Interviewer: A phenylalanine sits on a strand just ahead of a proline-rich loop in our target, human serine/arginine-rich splicing factor 11 (SRSF11).

The target sequence is: EVIQVTNVSPSASSEQMRTLFGFLGKIDELRLFPPDDSPLPVSSRVCFVKFHDPDSAVVAQHLTNTVFVDRALIVVPYAEG

The binder, a nanobody, starts as: QVQLVETGGGLVQPGGSLRLSCTASGFTFSSYAMYWVRQAPGKGLEWLSGISGSGGSTSYARSVKGRFTISRDNAKNTLYLQMNSLQPDDTAVYFCAKEGTYTGSTYTFIYWGQGTQVTVSS

Computed backbone of the complex, before any changes:
Amino acid sequence: EVIQVTNVSPSASSEQMRTLFGFLGKIDELRLFPPDDSPLPVSSRVCFVKFHDPDSAVVAQHLTNTVFVDRALIVVPYAEG
Amino acid sequence: QVQLVETGGGLVQPGGSLRLSCTASGFTFSSYAMYWVRQAPGKGLEWLSGISGSGGSTSYARSVKGRFTISRDNAKNTLYLQMNSLQPDDTAVYFCAKEGTYTGSTYTFIYWGQGTQVTVSS
């Protein structure tokens, strides 16, 4: 099960995201876009998190509106267009 | 509604070049950063490159820096990826992506298109 974490601070690192979501369960994959070392000026970042246990992905959505770094996260299921 | 359509993929020999295009509609193209990402068979998504809305700032993953060039033509609502020195491990489906937005109490997702297949094989 994969979640999309949006409205992530441009200052947040993949390590910070892994620490936060790793508390909720084992992470199989985590990708932050743009990556940590990108100089690209963006207004926000997006993080995709694949949990080992799908139940962790459901629990993670409760972090929506939790302030992380400097703004509230939006955590939703990964939606294919 | 946001639409992104990737074209330009195909079969190419090692060392070859391709230029991918992504035509955008349904949003003010020049206002958003755009990305290229890829997914190789059996692998997760890999971010490759990004470009600011104006085109003034670019960034590249280490794996493609020096070989790939991102650009955009805001008059044509089109994003480009010039890929040179292609190798078999560049084989993947390539997607363009629009950065997401936050509008108060709601957030629009990162959008991407259907992708275009690039296959590098002799």

How should I read the trials?

Designer: Every structure is a prediction, and every effect on binding is a computed judgment of the modelled interface, not a measurement. Numbering is sequential along each chain, with no antibody scheme. The parent sequence means the best design so far.

Interviewer: Tell me whether S52Y/F109V, in the binder's CDR2 and CDR3 loops, leaves predicted binding better or worse.

Designer: Neither; it looks equally poor. Neither version docks convincingly, so I can't assign contacts before or after.

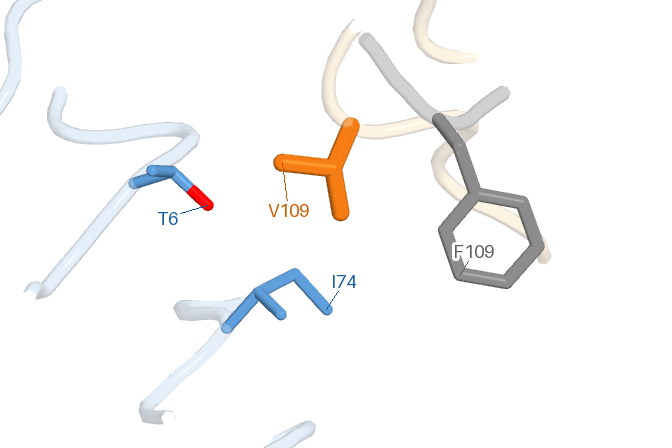
F109V near target T6 and I74, with the old binder overlaid on the new pose; close-ups show old side chains gray, new ones orange and target residues blue. These views use one predicted model apiece and draw its polar contacts as dashes; the description keeps to bonds found in a majority of the models.

Interviewer: Is predicted binding lower or higher after I51V/S52Y/S59V, all in CDR2?

Designer: Essentially the same. This more hydrophobic loop still leaves the binder without a reliable placement.

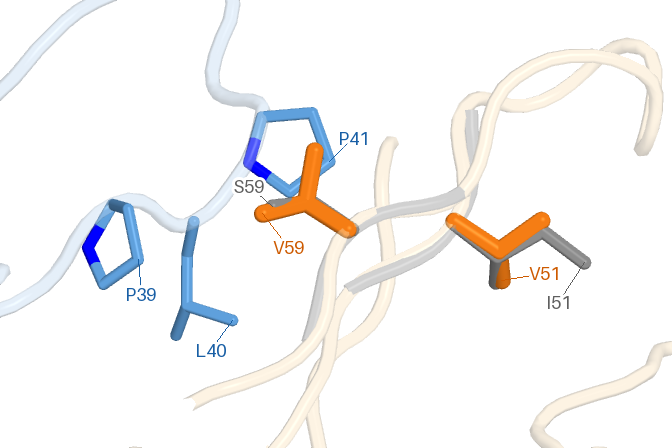
S59V and I51V near target P39, L40 and P41, with the old binder overlaid on the new pose.

Interviewer: Weaker or stronger in the model: the binder with Y35W, in CDR1?

Designer: Neither. With the larger ring, the pose remains uncertain.

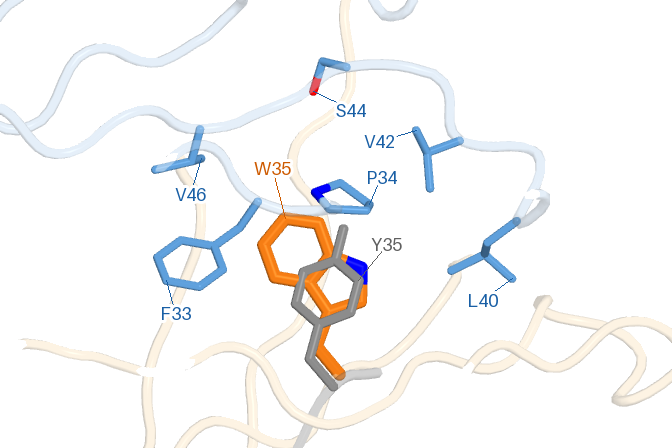
Y35W with target F33, P34, L40, V42, S44 and V46.

Interviewer: Does Y102E, in CDR3, make expected binding better or worse?

Designer: It looks just as poor. Trading an aromatic ring for an acid settles nothing.

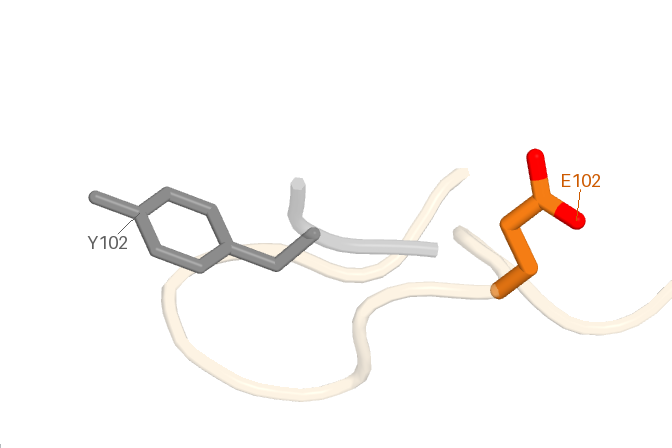
Y102E, with the old binder overlaid on the new pose and no target residue near enough to draw.

Interviewer: Is computed binding lower or higher after I51V/S57Y/Y102T, spanning CDR2 and CDR3?

Designer: About the same, again without trustworthy contacts. The starting design remains the parent sequence.

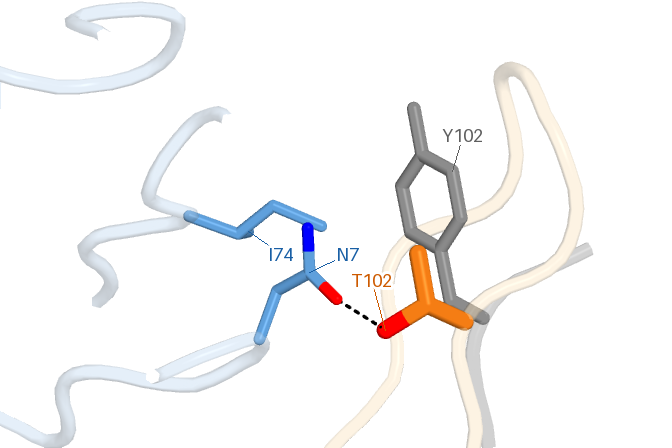
Y102T with target N7 and I74.

Interviewer: Weaker or stronger with G100A/T108E/I110V, in CDR3?

Designer: Neither; predicted binding is equally poor and the pose unresolved. These substitutions are nevertheless carried forward into the parent sequence.

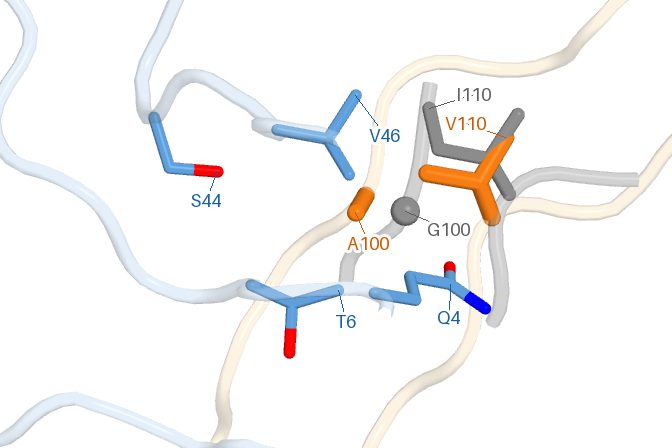
I110V and G100A with target Q4, T6, S44 and V46.

Interviewer: Tell me how Y35F/S52R/T101N/T106L, across all three CDRs, compares with that parent sequence.

Designer: Predicted binding looks about equal. There is still no dependable pose, and the substitutions are dropped.

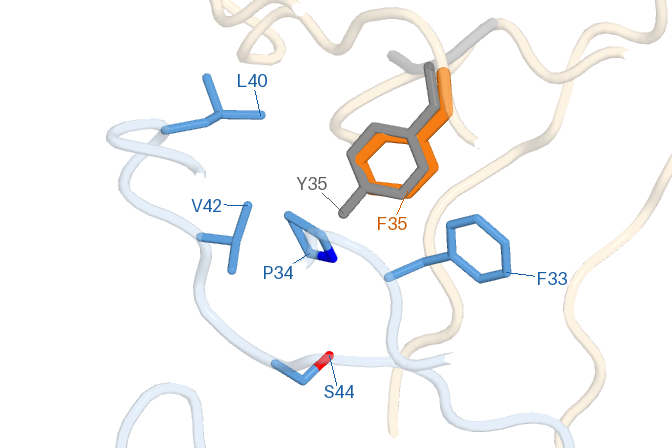
Y35F with target F33, P34, L40, V42 and S44.

Interviewer: Is predicted binding lower or higher after A97V/A100G/F109I/V110M, at CDR3 positions with no assignable contacts so far?

Designer: Far higher, and this becomes the parent sequence. Binder M110 rests against V46 and F48 on the target's strands, and the restored G100 makes a backbone hydrogen bond to target S44. Binder V97 and I109 make no consistent contact. Flexible methionine plausibly suits that hydrophobic patch, but this trial alone can't divide the credit.

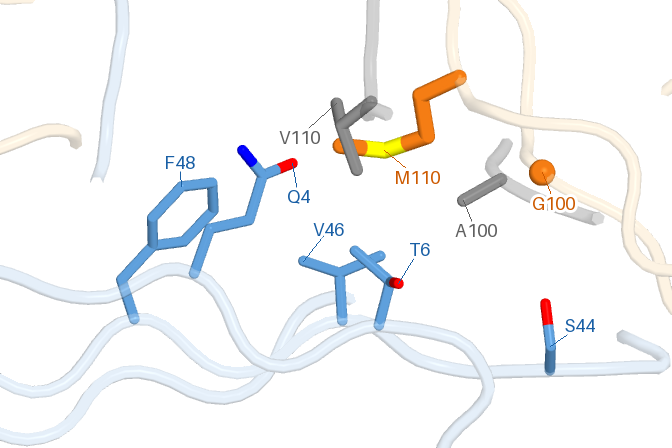
V110M and A100G with target Q4, T6, S44, V46 and F48.

Interviewer: Take A33V/I109Y/M110D. In CDR1, A33 grazes target L40; binder I109 has no steady partner, and M110 meets target V46 and F48. Weaker or stronger?

Designer: Neither, by prediction, so the parent sequence stays. V33 meets target V42, Y109 lies against target T6 and I74, and D110 hydrogen-bonds to target Q4. Contacts along the target's loop shift too: binder W47 and S59 replace Y35 against L40, binder S52 reaches P41, and S59 loses its hydrogen bond to target S38. Gains and losses may cancel.

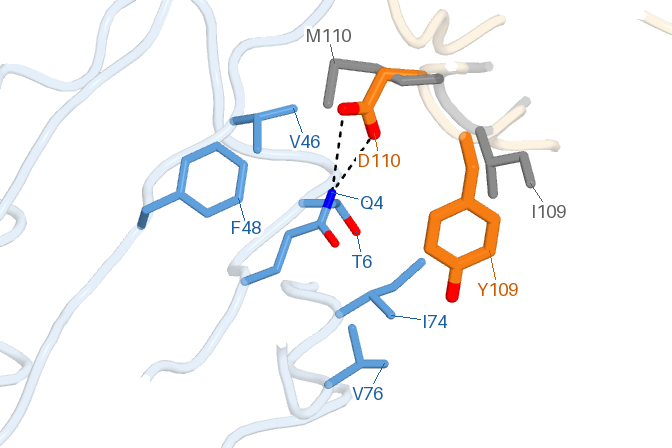
M110D and I109Y with target Q4, T6, V46, F48, I74 and V76.

Interviewer: M110Q alone replaces the methionine lying on target V46 and F48. Is modelled binding better or worse?

Designer: Worse. Glutamine keeps V46 but loses F48. It probably gives up hydrophobic contact without gaining a hydrogen bond in return.

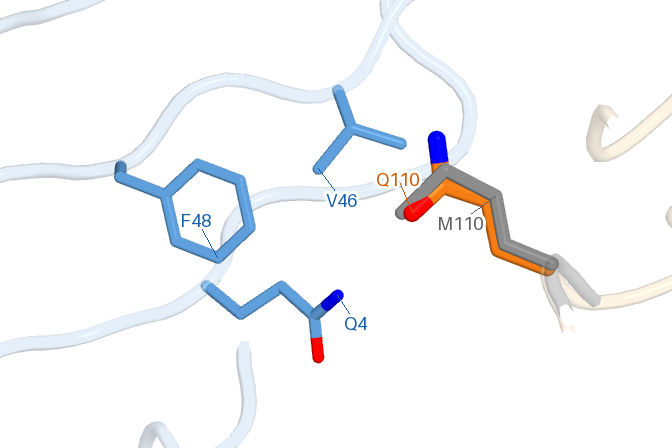
M110Q with target Q4, V46 and F48.

Interviewer: And is predicted binding lower or higher after M110V, at that same methionine?

Designer: Far lower, and the binder no longer has a credible pose. So V110M matters to the earlier gain. Valine is hydrophobic too, but is probably too short to cover the patch, and its side chain can't hydrogen-bond instead.

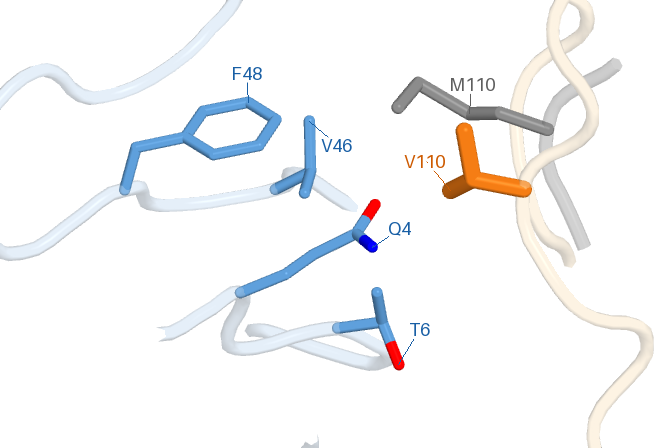
M110V with target Q4, T6, V46 and F48.

Interviewer: Binder Y35 sits against target P34 and L40, while T58, in CDR2, just brushes target P39. Weaker or stronger with Y35F/T58E?

Designer: Weaker, the model predicts. Both new residues keep those contacts, which leaves the drop unexplained. Either the missing hydroxyl or the added charge could be responsible.

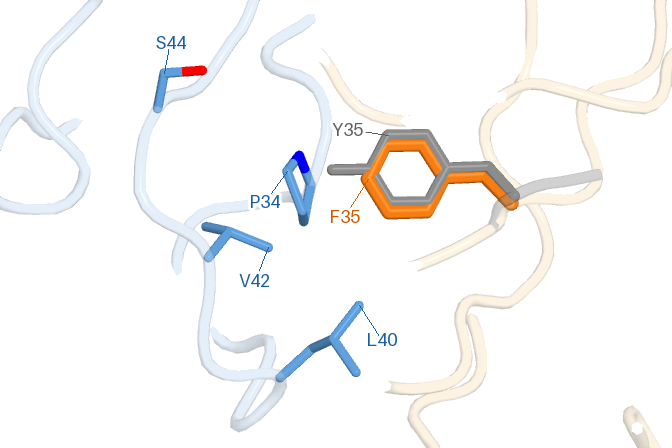
Y35F with target P34, L40, V42 and S44.

Interviewer: In the parent sequence, I109 still lacks a steady partner and M110 still covers target V46 and F48. Tell me whether I109Y/M110D leaves predicted binding better or worse.

Designer: Better, and both are kept. Y109 leans on target I74, and D110 hydrogen-bonds to target Q4. Together, the ring and the polar bond seem to outweigh the lost methionine packing, though neither is isolated. The same pair brings no gain alongside A33V, which suggests that valine is a liability, perhaps because it rearranges contacts with the target's loop.

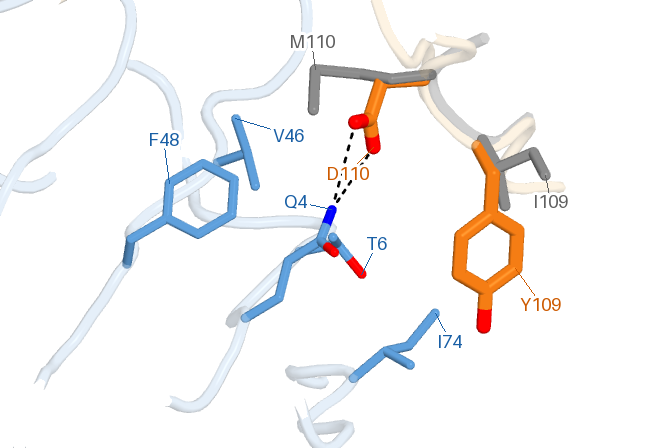
M110D and I109Y with target Q4, T6, V46, F48 and I74.

Interviewer: In CDR2, S57 only skims target L40 and P41. Is expected binding lower or higher after S57I?

Designer: Higher, and it joins the parent sequence. Isoleucine packs against both residues. Leucine and proline offer a nonpolar surface, which a larger hydrocarbon side chain probably covers better than small, polar serine.

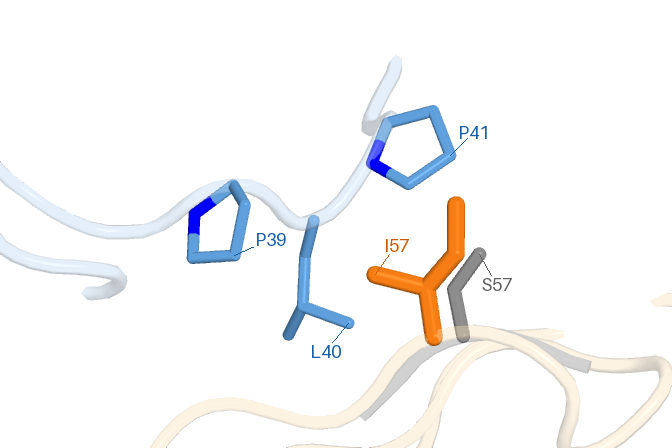
S57I with target P39, L40 and P41.

Interviewer: Binder A33 now has no consistent contact, and I57 lies on target L40 and P41. Weaker or stronger with A33T/I57T?

Designer: Weaker in the prediction. T33 meets target L40 and V42 and hydrogen-bonds to the backbone of P41, while T57 touches target P39, L40 and P41. Binder W47 gains target L40, and binder S52 gains P41. But as in the A33V trial, Y35 loses target L40 and S59 loses its bond to target S38. A branched residue at 33 may disturb that arrangement, though losing isoleucine could also cost something.

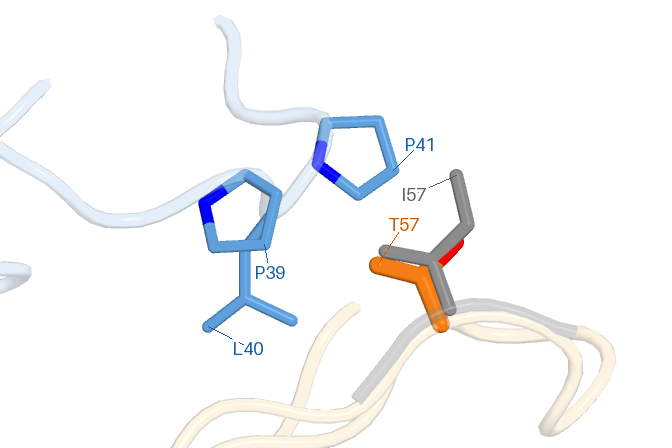
I57T with target P39, L40 and P41.

Interviewer: Consider Y35W/I57T/Y109I. Beforehand, Y35 touches target P34 and L40, I57 touches target L40 and P41, and Y109 touches target I74. Is computed binding better or worse?

Designer: Slightly worse. W35 keeps target P34 and trades L40 for F33 and V46. T57 retains isoleucine's partners, and I109 meets target T6 instead of I74. The new contacts may nearly offset those lost, but no single substitution can be blamed.

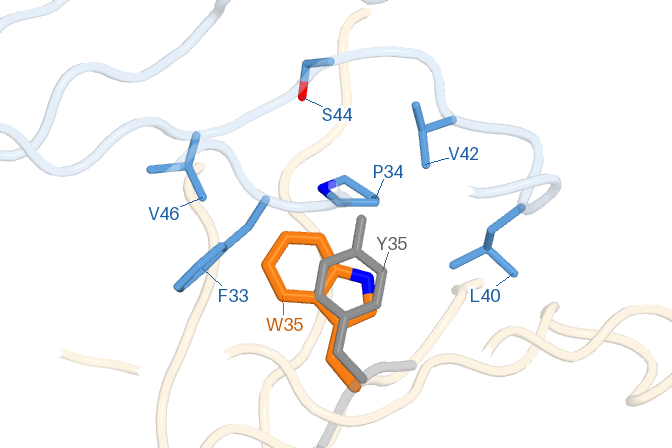
Y35W with target F33, P34, L40, V42, S44 and V46.

Interviewer: From the same parent sequence and contacts, is predicted binding lower or higher after Y35W/I57S/Y109I?

Designer: Lower. W35 and I109 behave as in the previous trial, but S57 hardly reaches target L40 and P41. The two variants differ only at 57, so threonine's extra methyl group probably preserves packing that serine can't.

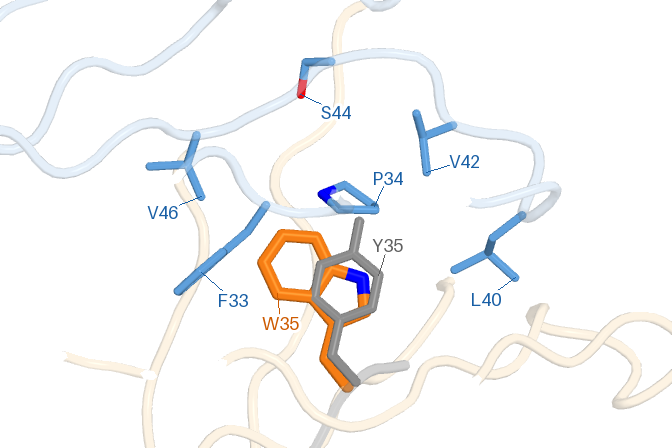
Y35W, here in the serine variant, with target F33, P34, L40, V42, S44 and V46.

Interviewer: Which design comes out best overall?

Designer: The one carrying S57I/A97V/T108E/F109Y/I110D relative to the start. It is predicted to bind far better, with moderate confidence in its interface. A97V and T108E are never tried alone, so their contributions are unknown.

Its sequence is: QVQLVETGGGLVQPGGSLRLSCTASGFTFSSYAMYWVRQAPGKGLEWLSGISGSGGITSYARSVKGRFTISRDNAKNTLYLQMNSLQPDDTAVYFCVKEGTYTGSTYEYDYWGQGTQVTVSS

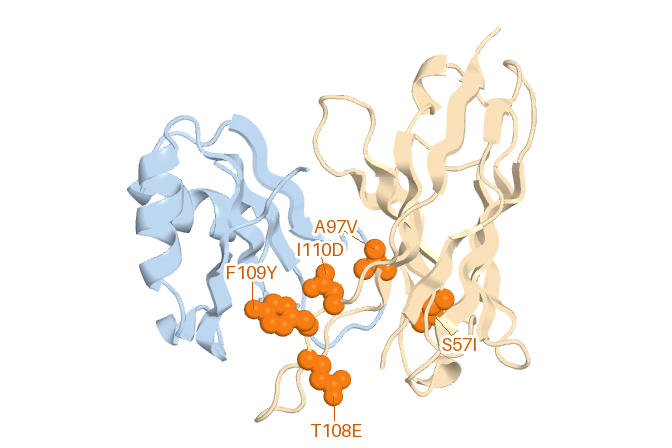
The whole final complex, with the target pale blue, the binder pale orange and side chains that differ from the start as orange spheres.

Interviewer: What does this target want from a binder?

Designer: The predictions favor hydrophobic and aromatic cover for its strands. Binder framework residues V37, L45 and W47 gather around target F33, the phenylalanine before the loop. L45 also meets target F48 and Y78 and makes a backbone hydrogen bond to R31, while binder W112 rests on F48. No trial varies those positions.

In CDR3, they favor tyrosines: Y102 against target N7 and R71, Y107 against target T6, N7 and I74, and Y109 against I74. Backbone hydrogen bonds link binder G100 to target S44 and Y102 to target S43. Position 110 does best as aspartate bonded to target Q4, paired with Y109; methionine on target V46 and F48 is the runner-up.

Along the target's loop, they favor nonpolar bulk at binder 57, a small alanine at 33, Y35 against target P34 and L40, and S59 bonded to target S38. They argue against valine or glutamine replacing M110, serine at 57, branched residues at 33 and the Y35F/T58E pair. Extra contacts seem to offer little when they displace ones already in place.